# Design review: a minibinder for HyCI

The starting design is a 64-residue minibinder modelled against hydrogenase 3 maturation endopeptidase HyCI. All structures and binding effects described here are inferred by computation, not observed.

Target sequence: MLELLKNRLKGKVLILGVGNPLRGDDGAGPYLIEQLNGKIDAALLDCGEVPENFLGKIVQLRPDTILIIETVHLGASPGAAAIIDVDAFDRTSYSTHHASLRLFMNYLKIEIGAEVFVLGIQPKKTEFGMKISNEVKKTLSILKDILIKYEGMVLTLGL

Starting binder: MRRREGGRRYFIFDAEELEELKRALSEAFSSDNERRARILVRRFRFVFTDPGDSPDALERLRRQ

Folding the sequences together gives this model.
Amino acid sequence: MLELLKNRLKGKVLILGVGNPLRGDDGAGPYLIEQLNGKIDAALLDCGEVPENFLGKIVQLRPDTILIIETVHLGASPGAAAIIDVDAFDRTSYSTHHASLRLFMNYLKIEIGAEVFVLGIQPKKTEFGMKISNEVKKTLSILKDILIKYEGMVLTLGL
Amino acid sequence: MRRREGGRRYFIFDAEELEELKRALSEAFSSDNERRARILVRRFRFVFTDPGDSPDALERLRRQ
Repeated sequence: MLELLKNRLKGKVLILGVGNPLRGDDGAGPYLIEQLNGKIDAALLDCGEVPENFLGKIVQLRPDTILIIETVHLGASPGAAAIIDVDAFDRTSYSTHHASLRLFMNYLKIEIGAEVFVLGIQPKKTEFGMKISNEVKKTLSILKDILIKYEGMVLTLGL
Repeated sequence: MRRREGGRRYFIFDAEELEELKRALSEAFSSDNERRARILVRRFRFVFTDPGDSPDALERLRRQ
């Protein structure tokens, strides 16, 4: 029964990694995309810092749900995570890429008609040349397991 | 539809809370419990269901 529901509730999902792998925890999004590659049915895009460059490809994919993975200053301990929709994202203004990402999310929601939200991860260190912190890596490992096993249900049931 | 002061919240999960969520989801799936699975997924994605969630539910999820 639950397996049938997972298949029925699973829309076409696109996961975007946004960030810079050369700047410590800011590489969290691209890192998670790499870790998911070949292990999940969702479409995956490593956008680096410029997700807008992928609009043509996103339109061609015609996703029903778009999950953007990036670092967000949540006012929490390093490695904390939250799922944030576009309306709540306007209120947070804590995204490391917030100004252009907000416009991008609104475009996807309005013009493409996809459900869009951010999986935000609280960074510890984002200086150039730093590696991803242990706290953020631990969270990414747990999120990877959740997404691989329950992607369709996690991304669609709350809608 | 438009943002309201105090009308939208989201849960922040640390690694321990995410691990508990992962374990609870695994149990709900293995027992074929759709209702339980939806409740757990909803807690993880609370930010998108603002009018349907109480402040007490938010506090409990932050504690778990």

The binder's second strand lies along a target strand, with a backbone hydrogen bond from F13 to target A81. Its first helix runs L18, K22, L25 and F29 along the target helix bearing I142, D145, I146 and Y150. Its second helix sets V41, F44 and F48 against a hydrophobic patch formed by target I83, M153 and V154.

Each candidate is compared with the parent sequence, the best design up to that point. Substitutions always refer to the binder.

## 1. A15S, L18D, K22I, E34L

Predicted affinity falls with these substitutions. No reliable pose emerges, so the parent's contacts are the only guide. L18D puts a charge where leucine meets target I142 and L143, and K22I removes a salt bridge to target D145. Either could contribute.

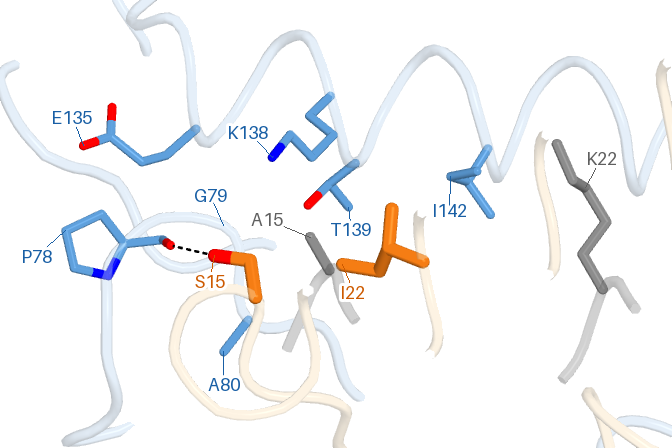
A15S and K22I near target K138, T139 and I142, with old side chains gray, new ones orange and target residues blue. In every panel, a dashed line is a polar contact in that particular model; the text follows the consensus of the predictions, so the two can differ.

## 2. F13L

F13L leaves predicted affinity about level. The hydrogen bond to target A81 survives, plausibly because it needs only the backbone. Binder R8 loses its salt bridge to target D87 at no apparent cost.

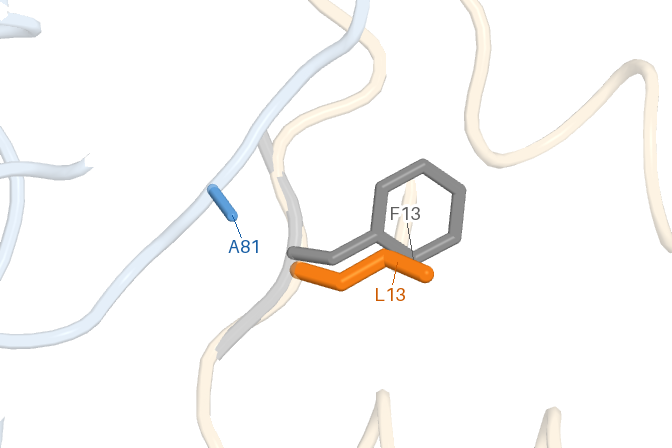
F13L beside target A81.

## 3. A37Q

With A37Q in the second helix, predicted affinity holds steady. Alanine touches target L2, whereas glutamine finds no lasting partner. The pose shifts, and binder F29 and D32 also release the target's N-terminus.

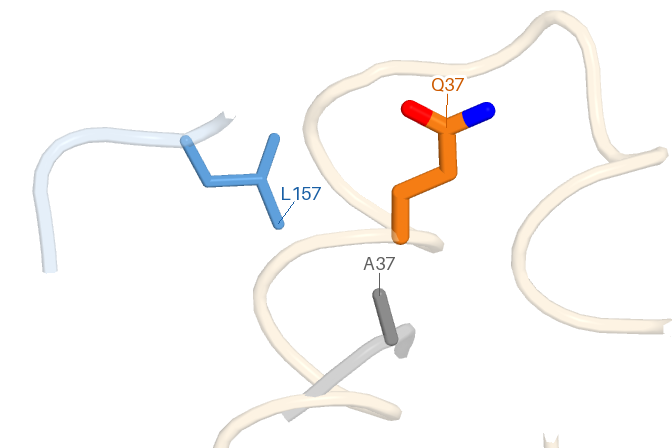
A37Q near target L157, with the old binder overlaid on the new pose.

## 4. I12L, R45Y, F48K

This combination lowers predicted affinity, and its placement is uncertain. In the parent, I12 meets target L74 and A76, R45 meets target F117 and L159, and F48 meets target I83. Lysine may suit that last nonpolar site poorly, though its effect is not isolated.

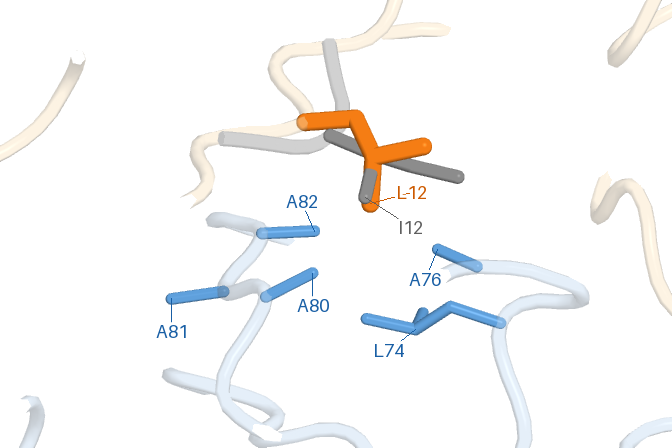
I12L among target L74, A76, A81 and A82.

## 5. L25V, R45E, T49S

Predicted affinity falls here, with no dependable pose. Valine shortens a side chain that reaches target Y150, and glutamate reverses a charge beside target F117 and L159. Binder T49 has no regular contact to lose.

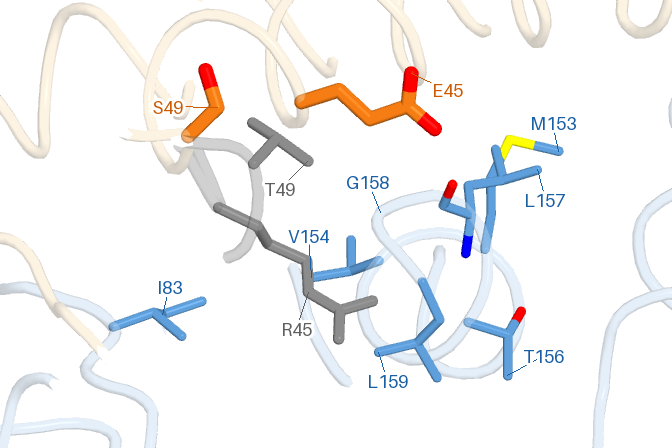
R45E and T49S, overlaid on the parent's pose, near target I83, V154 and L159.

## 6. K22R

K22R makes little difference to predicted affinity. Arginine keeps the salt bridge to target D145 and the contact with I146, and also reaches I142. Its approach to the positively charged target K149 may offset that gain.

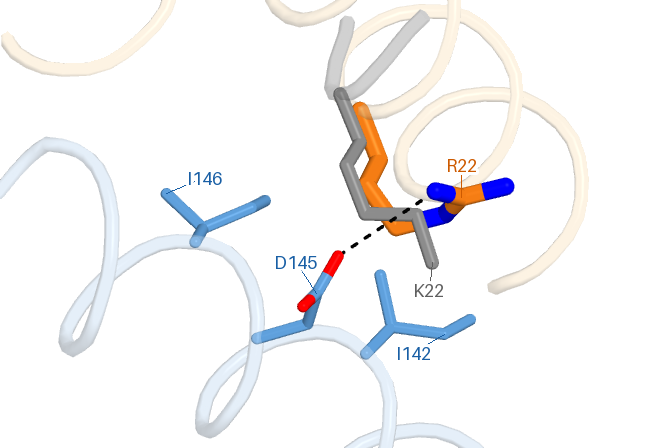
K22R with target I142, D145 and I146.

## 7. R3K, A15V, L18P

Together these reduce predicted affinity, and the binder cannot be placed with confidence. Binder R3 has no stable partner in the parent, while A15 rests against target K138. L18P is a plausible cause, since proline disrupts helices and replaces the leucine touching target I142 and L143.

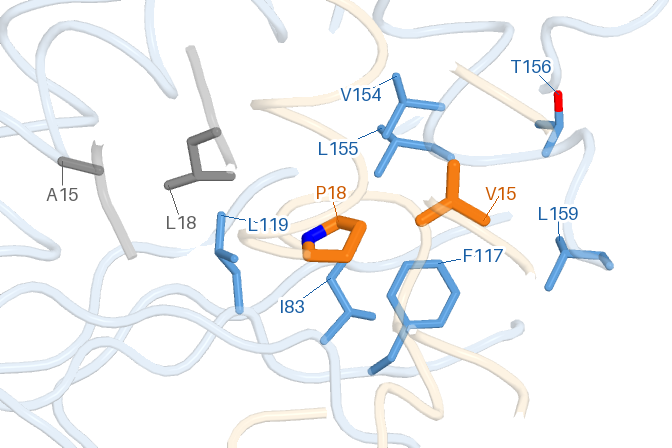
A15V and L18P, overlaid on the parent's pose, with target I83, F117 and V154.

## 8. D14E, K22E, S26R, V47Q

Predicted affinity is essentially unchanged. In a shifted pose, binder E22 faces the like charge of target D145, and Q47 loses valine's contact with target I84. New bonds may compensate: binder E14 hydrogen-bonds to target S77, and binder E19 pairs with target K138. Position 26 keeps its backbone bond to target Y150.

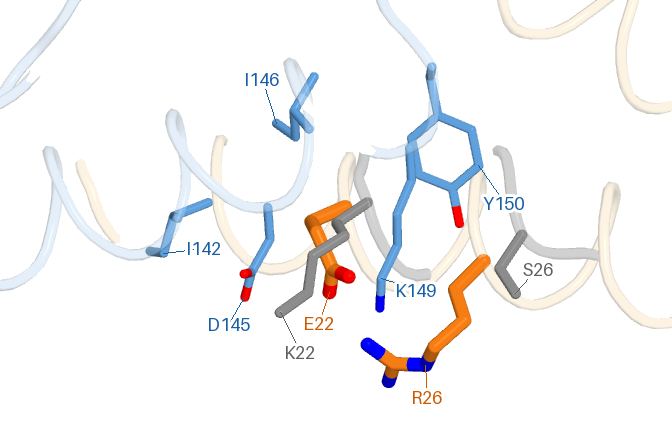
K22E and S26R along target D145, I146, K149 and Y150.

## 9. E5N, E19Y, L25F

These substitutions bring predicted affinity down, leaving no trustworthy pose. Binder E5 and E19 only graze target R91 and I142 in the parent, whereas L25 sits against target Y150. A rigid ring may fit poorly there, but the cause is unresolved.

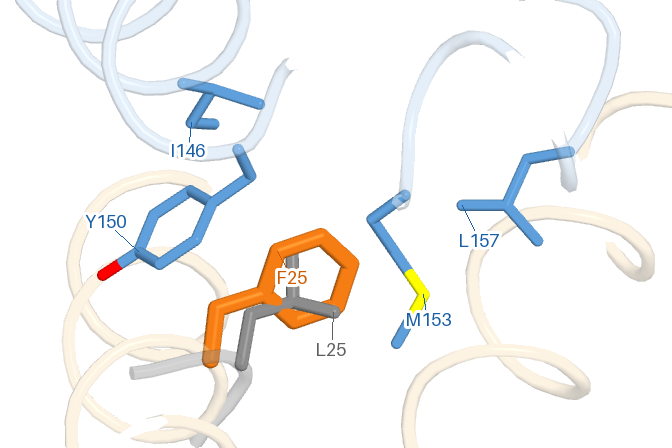
L25F near target I146, Y150 and M153.

## 10. E5R, K22R, E34R, V47M

Predicted affinity rises, and this candidate becomes the parent sequence. Binder R5 reaches target T92, R34 moves from target L5 to L157, and M47 from target I84 to I83. R22 retains the bridge to target D145.

The pose shifts so that binder L18, L21 and L25 gather around target I146, while L25 and S26 leave target Y150. This hydrophobic cluster may explain the gain. K22R was neutral alone, and no single substitution can take the credit.

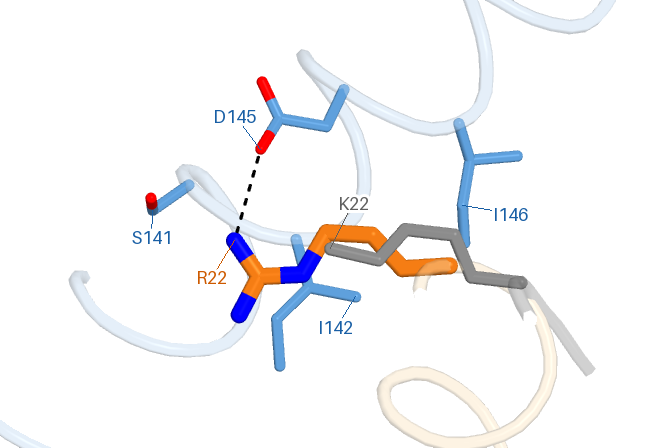
K22R beside target S141, I142, D145 and I146.

## 11. I12M

On its own, I12M lowers predicted affinity. Isoleucine brushes target L74, A76 and A80 through A82, while methionine presses more firmly on L74 and A82. Binder F11 even gains a backbone bond to target I83. The contacts do not explain the loss, though β-branched isoleucine may support the strand better.

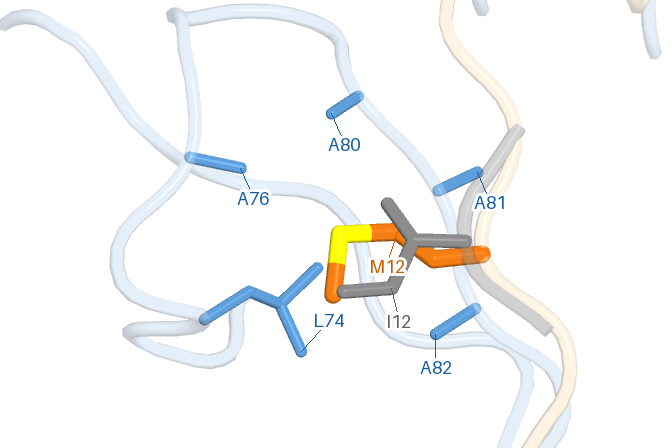
I12M with target L74, A76, A80, A81 and A82.

## 12. D14T, L25M, F48A

This set raises predicted affinity and is carried forward. Binder M25 keeps leucine's contacts with target I146 and M153 and adds K149 and Y150. A48 still meets target R8, I83 and F117, and binder F44 gains target I83 and L147. Removing one ring may let the other settle in, although the effects are not separated. Position 14 remains in light contact with target A80.

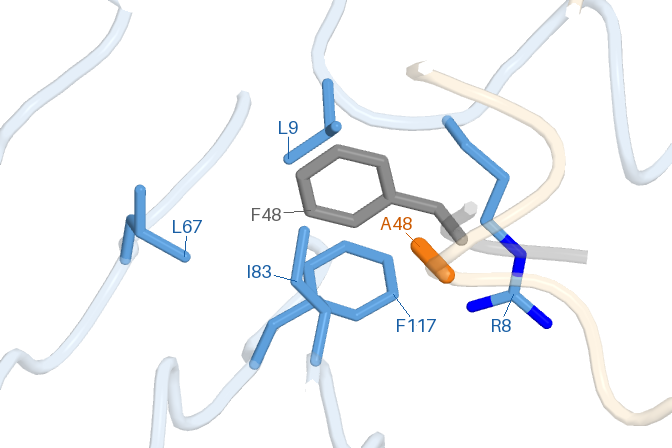
F48A among target R8, L9, I83 and F117.

## 13. I12V, R38K, R45Q, L61F

Predicted affinity stays about the same, so the parent stands. Binder V12 and K38 make firmer contact with target L74 and L157, respectively, and F61 has no steady partner. Q45 preserves arginine's hydrogen bond to target Y150 and removes the like charge beside target K10, but gives up other contacts. These changes may balance.

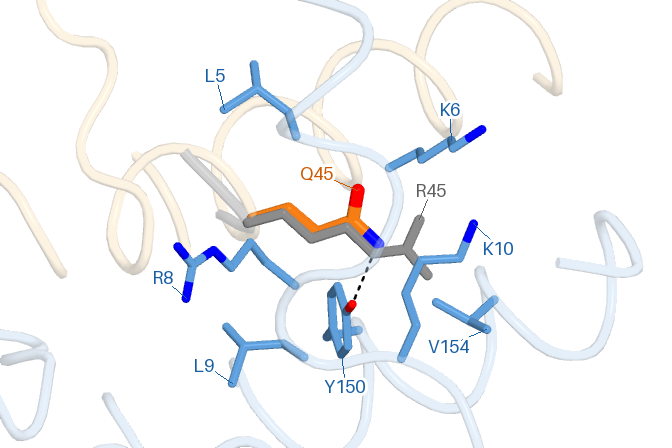
R45Q near target R8, K10 and Y150.

## 14. A37Q

A37Q raises predicted affinity and joins the parent sequence. Both alanine and glutamine touch target M153, and the binder loses contacts with target L159 elsewhere, so the contacts offer no clear explanation. The same substitution was neutral in candidate 3, when alanine faced target L2, suggesting that its value depends on the pose.

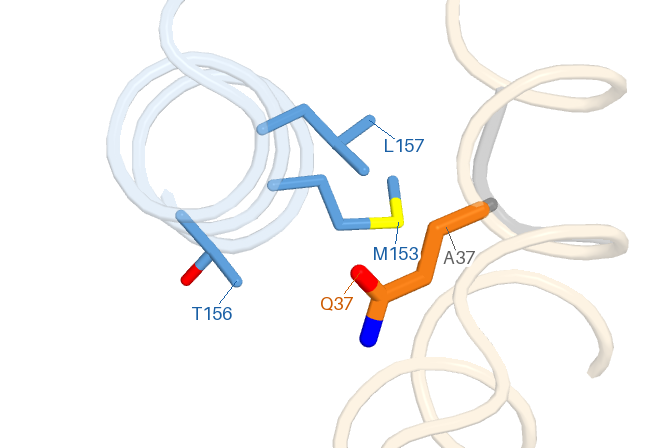
A37Q beside target M153, T156 and L157.

## 15. F29R, L40R, F44Y

Predicted affinity falls sharply, and no credible pose remains. In the parent, F29 covers target K149, G152 and M153, and L40 grazes M153. F44 nestles among target L9, I83, I146, L147 and Y150. Two new charges and a hydroxyl probably suit this largely nonpolar surface badly.

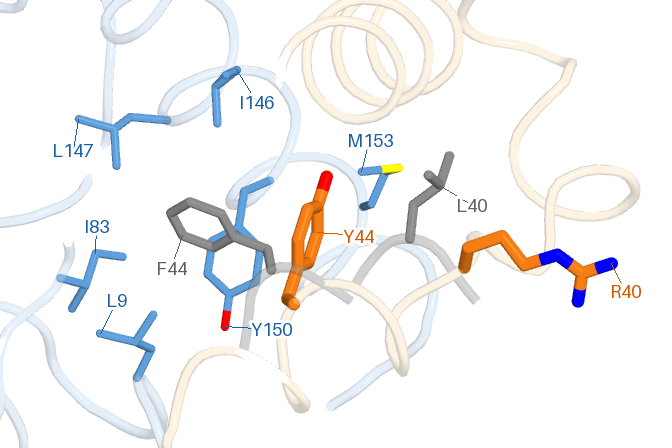
F44Y and L40R, overlaid on the parent's pose, with target I83, L147, Y150 and M153.

## 16. R5V, F11M, R22I

With these substitutions, predicted affinity drops. Binder V5 loses arginine's contact with target Y94, and I22 loses both the bridge to target D145 and the contact with I142. Position 11 still skims the target strand. The lost bridge may matter, but candidate 8 gave it up with no net penalty.

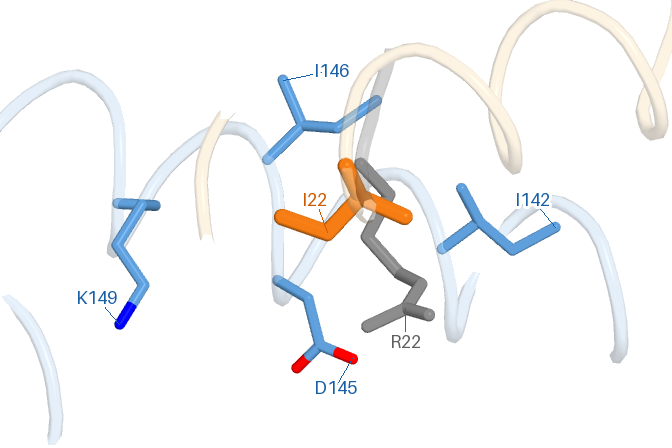
R22I with target I142, D145, I146 and K149.

## 17. E19K, R45F, D50Q

A large fall in predicted affinity follows these substitutions. Binder K19 brings a like charge near target K138, and Q50 loses a slight contact with target R8. F45 gives up arginine's hydrogen bonds to target Y150 and the R8 backbone, turning toward I83 and V154. The pose shifts and binder L18 and L21 leave target I146, plausibly undoing the hydrophobic cluster.

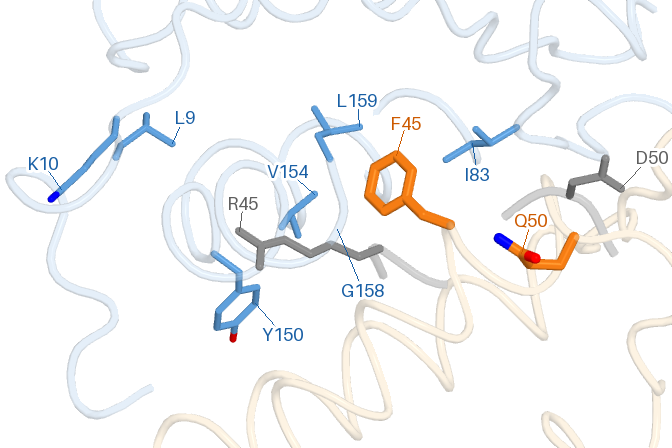
R45F and D50Q near target K10, I83, Y150 and V154.

## The resulting design

Candidate 14 is the best overall, with a confidently modelled interface and far higher predicted affinity than the start. It carries E5R, D14T, K22R, L25M, E34R, A37Q, V47M and F48A.

Final binder: MRRRRGGRRYFIFTAEELEELRRAMSEAFSSDNRRRQRILVRRFRFMATDPGDSPDALERLRRQ

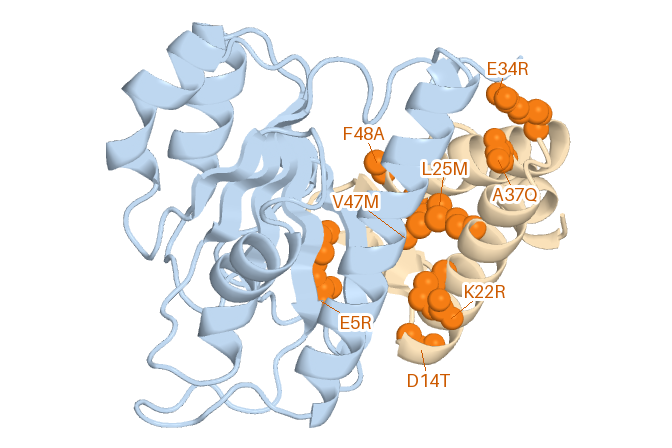
The final complex, with the target pale blue, the binder pale orange and substituted side chains as orange spheres.

## What the predictions favor

The predictions favor a hydrophobic core: binder L18, L21 and M25 around target I146, F29 and V41 against target M153, and F44 between target I83, L147 and Y150. Nearby, alanine suffices at binder position 48, and glutamine helps at 37 in the final pose.

Along the strand, the pairing with target A81 tolerates phenylalanine or leucine at binder position 13. Position 12 appears to prefer a β-branched residue over methionine.

At the rim, binder position 45 seems best served by arginine or glutamine, which hydrogen-bond to target Y150. Arginine or lysine at 22 pairs with target D145, though that bridge appears dispensable in some contexts.

The predictions argue against charge or proline at binder position 18, valine or phenylalanine at 25, added polarity at 29, 40 and 44, and aromatic residues at 45. These warnings come from combined substitutions, so each remains an inference.